# Mutating a nanobody against a DUF3368 protein

The target is a DUF3368 domain-containing protein from Gammaproteobacteria.

Target sequence: MKRVTLIIPDAGPLISLGKVNRLDILLKLDLPIYIIDQVYFEVTREPAYQDAQIIKQFVKAYPEQVKIVETQVGHLASLEREHNSSARQRQLGDAAITDFLSNQLHEIVKSSEPVLLLFEDTDLTKMNIVLRGNVHLLSTKALLIGMENIGLIESEATVWEAIIASGRKPSNEILDKPAPAIYGGSYWQGSAKKGSQRRLEKTD

Starting nanobody, numbered sequentially along the chain: QVQLVESGGGLVQPGGRLRLSCAASGFIRGILSVQWYRQSPGTERELVAAIIIFIGRTDYGDSVKGRFTISRDNAKTTVYLEMNSLKPEDTATYYCSATVGSTEYWGRGTQVTVSS

Computed backbone of the complex, before any changes:
Amino acid sequence: MKRVTLIIPDAGPLISLGKVNRLDILLKLDLPIYIIDQVYFEVTREPAYQDAQIIKQFVKAYPEQVKIVETQVGHLASLEREHNSSARQRQLGDAAITDFLSNQLHEIVKSSEPVLLLFEDTDLTKMNIVLRGNVHLLSTKALLIGMENIGLIESEATVWEAIIASGRKPSNEILDKPAPAIYGGSYWQGSAKKGSQRRLEKTD
Amino acid sequence: QVQLVESGGGLVQPGGRLRLSCAASGFIRGILSVQWYRQSPGTERELVAAIIIFIGRTDYGDSVKGRFTISRDNAKTTVYLEMNSLKPEDTATYYCSATVGSTEYWGRGTQVTVSS
């Protein structure tokens, strides 16, 4: 019986892997890759950037595994840009990801099926961890460690060092943050130390 | 292509313990997770335990939580299910499965019988 799992990369992982020409790493899990429409726009809006060109080529080269997913937020953002040449510079990628997770994800995967949300910004993790118990938040560093753990890349460190050498400064946090309010009702309960946070709150 | 072979089943008295093994061979790179399922005659197959190797997490069915433990060896070729405090209702054929991408591979099963 097949289990469906989905990869949703935020802008950070796309840019970091794009800068080192290692977007192939995302394909190695042999899972569907959904790039949210507003995230795709943001990482490709400056065509002079080499990583923007590489990301575009990646999406075009692998249409069976990599899909751009439309959202209400992304659609409205696109319309706003067409009507207003001085459109606001708010980062709407996070809002479009939240829109997808809240309003569209349940039509694609069951609540018991794991979904991997890839990120590099800790503020995004605070927003996203409240939405669903089956969404696992992985940093770029955690992704690379996991890929090495299952033998799909030889060295996490080699890729990570190339990302740093490219001028990127992603968080080196090894993060797989469960949703604190929702995680307890999910089948994806690991060996996390939930009780230690409670002891910290009860300082005498 | 991955081949899975379960072992360690048998007859045990209530309150006893068993250790099931799921040995993986073939192209074992890229195994995201390994699961144990069980099935009694006339019932649907139920998830017993899972180890999501990629993220290092474990999960358990409610009826076995606290009694069973899933783990993996250091060589990363065998996954174990340690079963403690066994009850007659744990009697079933136990199946190992491995997830690679969107494909699941299955073993042929091993019988566990808990009876006095």

Every structure and binding effect described here is a computed prediction, and none has been measured.

## Candidate 1: Leu32Phe

Binder Leu32 lies in CDR1, with no contacts to assign because the starting design has no reliable pose. If we introduce Leu32Phe, should we expect the binder to improve?

Result: Yes, a large improvement is expected, and this becomes the incumbent, the best design so far. Phe32 rests against target Val4. The larger ring plausibly reaches a nonpolar surface that helps settle the binder.

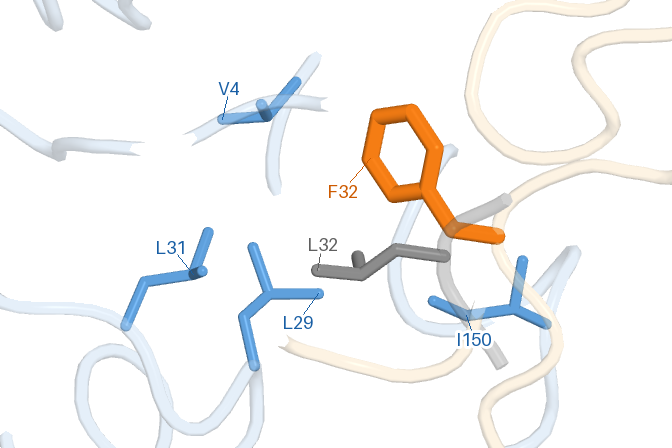
Leu32Phe near target Val4, Leu29, Leu31 and Ile150, with the old side chain gray, the new one orange and target residues blue. Throughout, dashed lines are the polar contacts of just the one model drawn; the text follows the consensus of the predictions, so the two can differ.

## Candidate 2: Ile55Thr

In CDR2, binder Ile55 lies against target His136 and Asp176. Does Ile55Thr make the predicted association less stable?

Result: Yes, much less stable in the model, so Ile55 stays. No reliable pose emerges. Threonine is smaller and more polar, which suggests that this position needs nonpolar bulk.

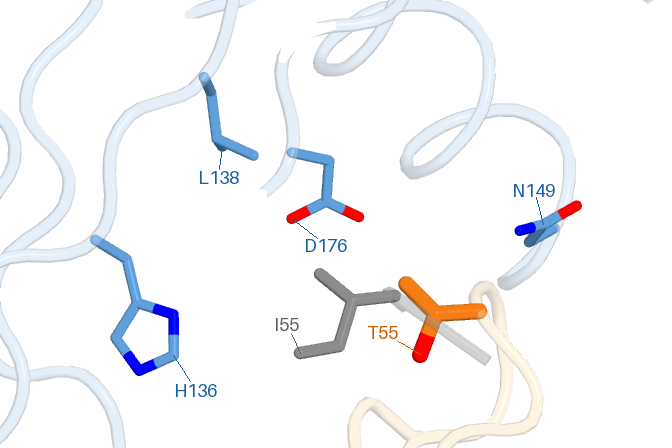
Ile55Thr laid onto the earlier pose, near target His136, Leu138 and Asp176.

## Candidate 3: Arg57Thr

Binder Arg57, also in CDR2, leans on target Pro178. Is Arg57Thr favourable or unfavourable for predicted binding?

Result: Strongly unfavourable, and the incumbent stands. The binder has no dependable placement, perhaps because threonine lacks arginine's reach and charge.

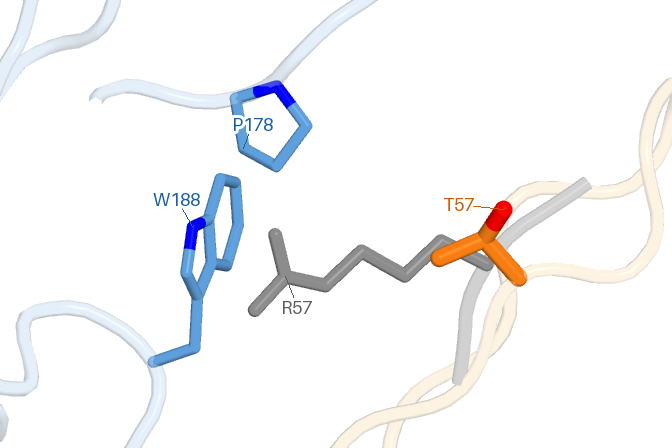
Arg57Thr laid onto the earlier pose, near target Pro178 and Trp188.

## Candidate 4: Ile55Phe

Binder Ile55 still contacts target His136 and Asp176. Is the Ile55Phe variant worth pursuing?

Result: Yes, it is predicted to bind far better and becomes the incumbent. Phe55 keeps both partners and adds target Trp188. The pose shifts: the backbone of binder Ile53 hydrogen-bonds to target Asn149, while binder Ala50 leaves target Met1. A broad ring probably fills this site better than isoleucine or threonine.

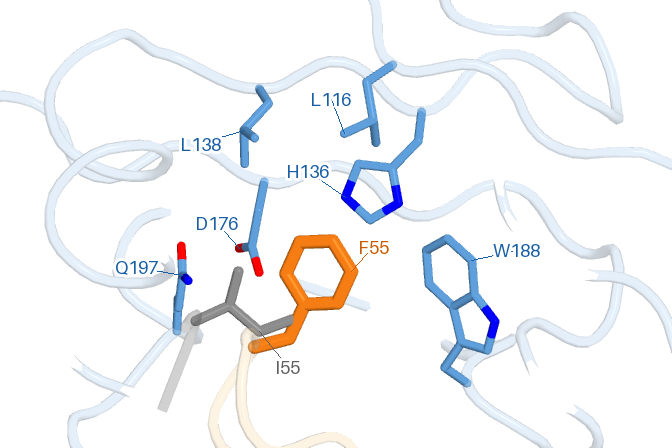
Ile55Phe near target His136, Leu138, Asp176 and Trp188.

## Candidate 5: Phe54Glu

Binder Phe54, in CDR2, nestles among target Leu29, Leu138, Leu143, Gly146, Met147 and Ile150, and its backbone hydrogen-bonds to target Asn149 and Gln197. Should we expect Phe54Glu to improve the binder?

Result: No, expect a steep decline; Phe54 stays. No convincing pose remains. Burying a carboxylate in this oily pocket would likely cost hydration with little in return.

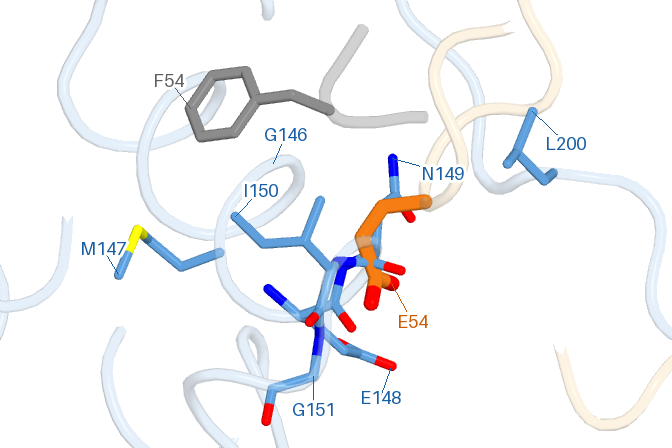
Phe54Glu laid onto the earlier pose, near target Gly146, Met147, Asn149 and Ile150.

## Candidate 6: Gly30Tyr

Binder Gly30, in CDR1, shares a backbone-to-backbone hydrogen bond with target Ile150. Does Gly30Tyr destabilise the modelled complex?

Result: No, predicted stability is about the same, and the incumbent is kept. Tyr30 lies against target Leu29, Ile150 and Leu152 and hydrogen-bonds to the Leu29 backbone. The pose shifts, however, breaking the salt bridge from binder Glu104 to target Arg3. Gains and losses may cancel.

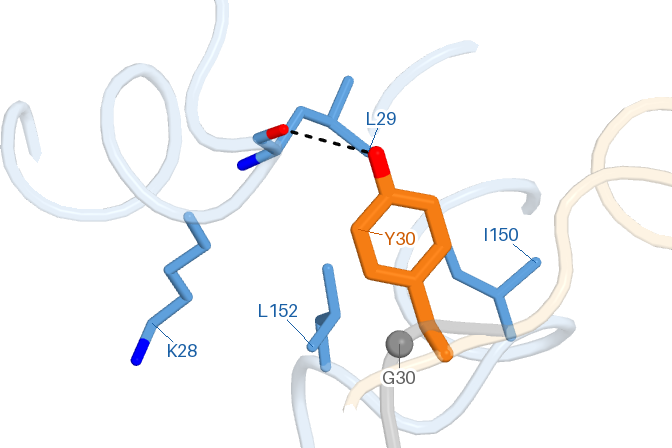
Gly30Tyr near target Lys28, Leu29, Ile150 and Leu152.

## Candidate 7: Ile53Asn

Binder Ile53, in CDR2, contacts target Asn149, Ile150 and Leu200, with its backbone bonded to Asn149. Does the prediction count Ile53Asn as favourable or unfavourable?

Result: Very unfavourable, so Ile53 remains. In a shifted pose, Asn53 only grazes target Ile150. A polar amide seems a poor substitute for isoleucine's hydrophobic surface.

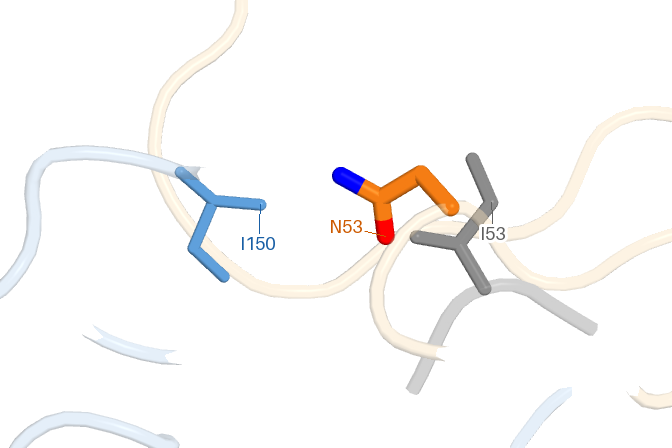
Ile53Asn near target Ile150, with the old binder laid onto the new pose.

## Candidate 8: Phe32Gln

In the current pose, binder Phe32 only brushes target Leu29 and Ile150. Is Phe32Gln worth pursuing?

Result: No, it is predicted to bind far worse and is dropped. Gln32 brushes the same residues, so its own contacts do not explain the decline. The pose shifts and binder Tyr37 leaves target Met1, suggesting that the ring helps position the binder.

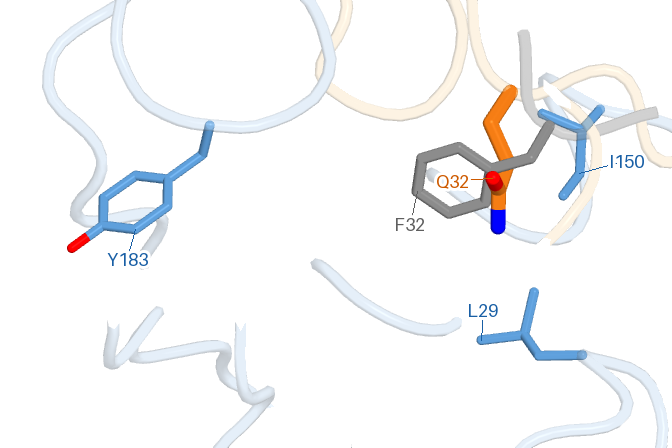
Phe32Gln near target Leu29, Ile150 and Tyr183.

## Candidate 9: Ser33Ala

Binder Ser33, in CDR1, makes a glancing contact with target Tyr183. If we introduce Ser33Ala, should we expect an improvement?

Result: No, expect no meaningful change; the incumbent stays. Ala33 has no lasting target contact. Binder Ile52 gains target Tyr187, while binder Tyr37 loses target Met1. The serine hydroxyl appears dispensable.

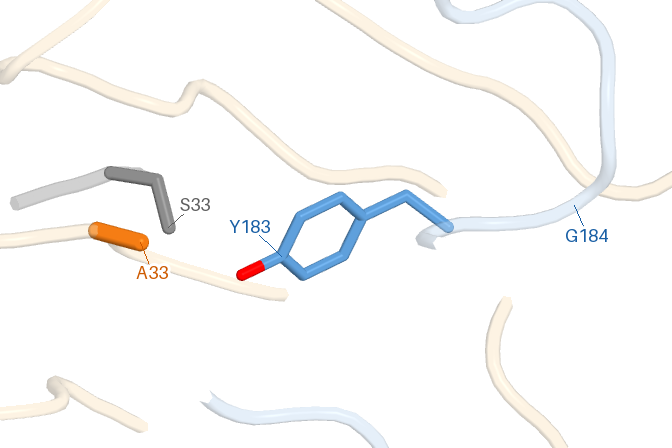
Ser33Ala near target Tyr183 and Gly184.

## Candidate 10: Asp59Phe

Binder Asp59, in CDR2, lightly touches target Trp188 and Gln189. Does Asp59Phe make the predicted association less stable?

Result: Yes, far less stable in the model, and Asp59 is retained. The binder adopts a different pose, with Phe59 against target Leu76, Glu80 and Leu92. An exposed ring may favour another patch at the expense of the existing interface.

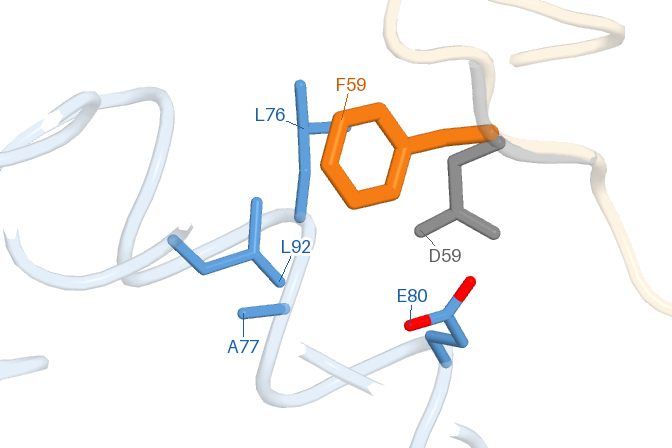
Asp59Phe near target Leu76, Glu80 and Leu92, with the old binder laid onto the new pose.

## Candidate 11: Arg29Met

Binder Arg29, in CDR1, hydrogen-bonds to the backbone of target Gly151. Is Arg29Met favourable for predicted binding?

Result: No, it is strongly unfavourable and is set aside. The pose becomes uncertain. Methionine offers length but no side-chain hydrogen-bond donor, which may be what matters here.

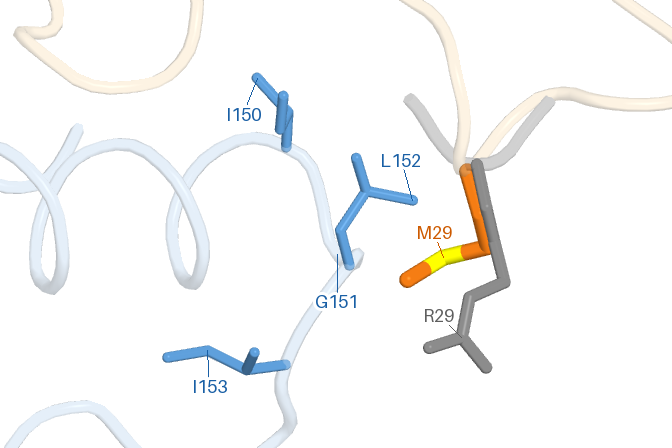
Arg29Met laid onto the earlier pose, near target Ile150, Gly151 and Leu152.

## Candidate 12: Ser33Arg

Binder Ser33 still sits at the edge of target Tyr183. Is Ser33Arg worth pursuing?

Result: No, predicted binding is far worse, so Ser33 stays. The model finds no trustworthy pose. Since alanine is tolerated, arginine probably brings too much bulk or an unwelcome charge.

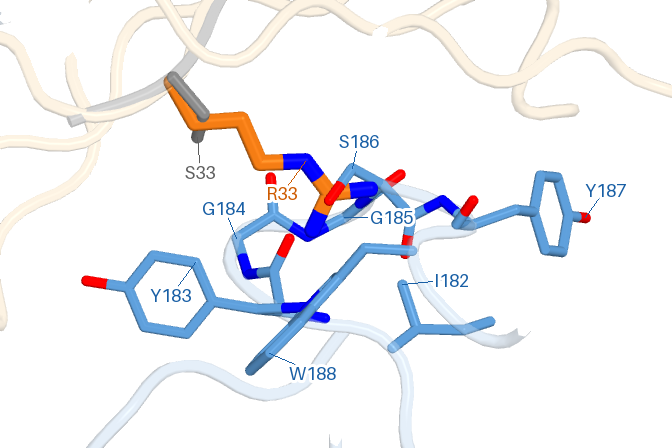
Ser33Arg laid onto the earlier pose, near target Ile182 through Trp188.

## Candidate 13: Gln35Asp

Binder Gln35, in CDR1, has no consistent contact with the target. Should we expect Gln35Asp to improve the binder?

Result: Yes, improvement is expected, and this becomes the incumbent. Asp35 forms a salt bridge with target Arg3 and a hydrogen bond to the target Met1 backbone. As the pose shifts, binder Phe32 and Ile52 close onto Arg3, while binder Thr99 and Ser102 release it and Thr99 bonds to the Met1 backbone. The negative charge plausibly anchors the target's positive N-terminal segment.

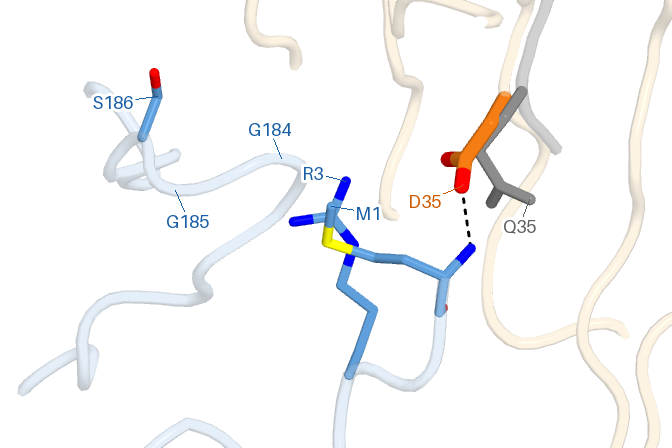
Gln35Asp near target Met1, Arg3 and Gly184 through Ser186.

## Candidate 14: Ala50Ile

Binder Ala50, in CDR2, just reaches target Arg3. Does Ala50Ile destabilise the modelled complex?

Result: Yes, it is predicted to be less stable, and Ala50 stays. Ile50 finds no steady partner, and binder Thr99 loses its hydrogen bond to target Met1. The extra bulk may disturb the arrangement around the target's N-terminus.

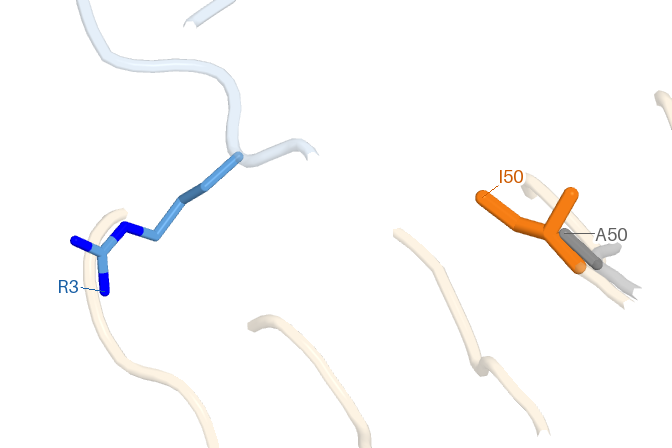
Ala50Ile near target Arg3.

## Candidate 15: Phe55Val

Binder Phe55 now sits against target Val4, His136 and Leu138. Is Phe55Val favourable or unfavourable for predicted binding?

Result: Strongly unfavourable, so Phe55 is kept. Val55 contacts target Asp176 instead, and the shifted pose pulls binder Phe32 off target Arg3 and Leu29. Valine is nonpolar yet fares badly, as threonine does, so size probably matters here.

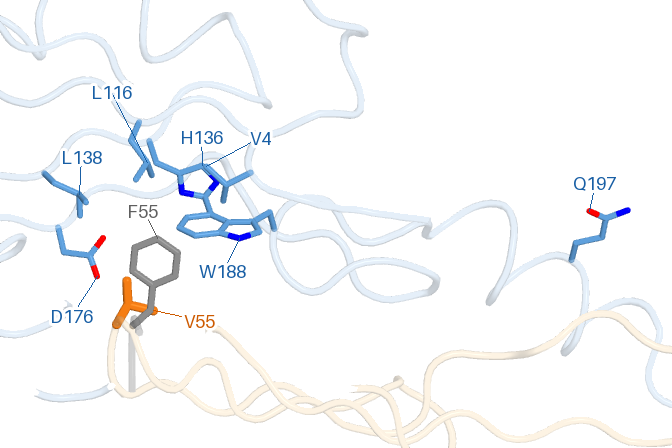
Phe55Val near target Val4, His136, Leu138 and Asp176.

## Candidate 16: Arg57Ser

Binder Arg57 now forms a salt bridge with target Asp176 and lies along target Pro178 and Ala192. Is Arg57Ser worth pursuing?

Result: No, it is predicted to bind worse, and Arg57 remains. Ser57 holds no target contact, and binder Phe55 loses target Leu138. Like threonine, serine seems too short to replace arginine, and it cannot form the salt bridge.

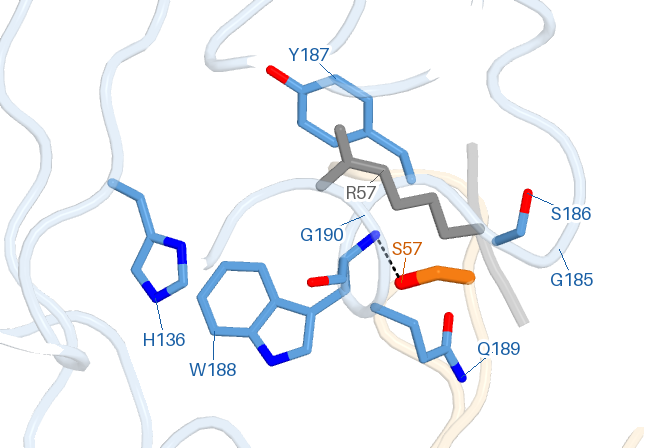
Arg57Ser near target His136 and Gly185 through Gly190.

## Candidate 17: Phe32Leu

Binder Phe32 now presses against target Arg3, Val4 and Leu29. If we restore the starting residue with Phe32Leu, should we expect an improvement?

Result: No, expect a large decline; Phe32 stays. Leu32 merely skims target Leu29 and Ile150, and the pose shifts, costing binder Asp35 its hydrogen bond to target Met1. Together with the glutamine result, this points to a need for the large, flat ring.

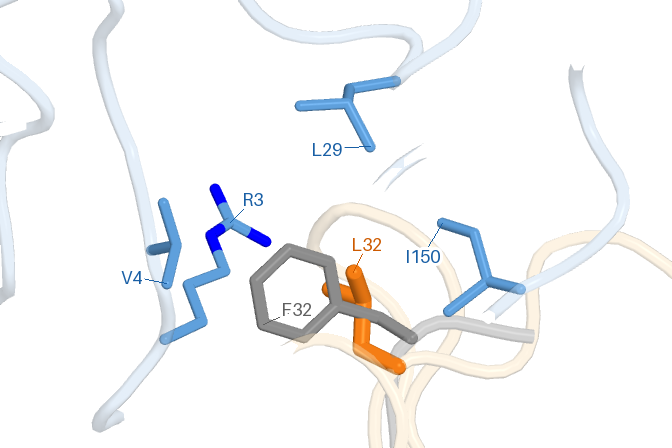
Phe32Leu near target Arg3, Val4, Leu29 and Ile150.

## Candidate 18: Gly30Tyr

Binder Gly30 retains its backbone bond to target Ile150, in an incumbent that now carries Asp35. Does Gly30Tyr make this predicted association less stable?

Result: Yes, far less stable in the model, so Gly30 stays. Tyr30 makes the same contacts as before, but the shift now separates binder Phe32 from target Arg3 and Leu29 and breaks the bond from binder Asp35 to target Met1. A once neutral mutation apparently conflicts with the arrangement that Asp35 brings.

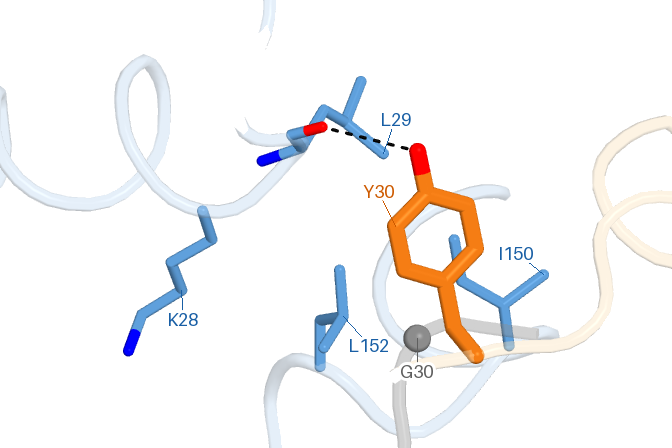
Gly30Tyr near target Lys28, Leu29, Ile150 and Leu152.

## What this target wants from a binder

The best design is candidate 13, which combines Leu32Phe, Ile55Phe and Gln35Asp. It has a confidently modelled interface and is predicted to bind far better than the start.

Final sequence: QVQLVESGGGLVQPGGRLRLSCAASGFIRGIFSVDWYRQSPGTERELVAAIIIFFGRTDYGDSVKGRFTISRDNAKTTVYLEMNSLKPEDTATYYCSATVGSTEYWGRGTQVTVSS

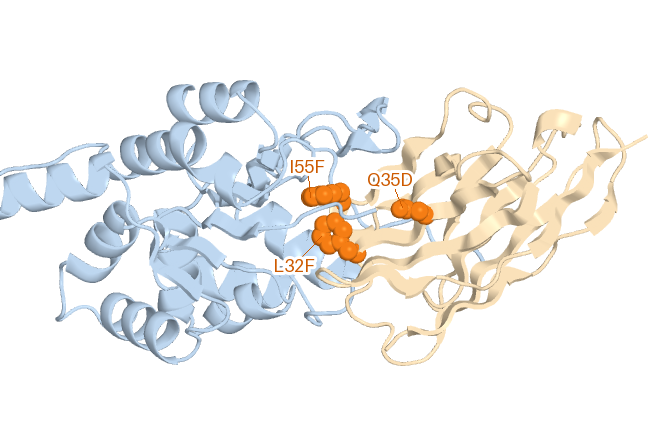
The final complex, with the target pale blue, the binder pale orange and side chains that differ from the start as orange spheres.

The predictions favour a hydrophobic core in CDR2. Binder Phe54 fills the pocket lined by target Leu29, Leu138, Leu143, Met147 and Ile150, with binder Ile53 beside it on Ile150. They also favour aromatic rings at binder position 55, against target Val4, His136 and Leu138, and at position 32, against target Arg3, Val4 and Leu29.

Around this core, the models prefer matched charges: binder Asp35 for target Arg3, and the long binder Arg57 for target Asp176. Binder Arg29 and Asp59 are better kept than swapped for the nonpolar residues tried. The modelled interface also includes binder framework residues Tyr37 and Leu47 on target Tyr183, and CDR3 residues Thr99 and Glu104 bonded to the target Met1 backbone, though no candidate mutates them.

The predictions argue against polar replacements in the core, smaller side chains at binder positions 32, 55 and 57, and added bulk at 30, 33 and 50. They favour new contacts only where the existing anchors can stay in place.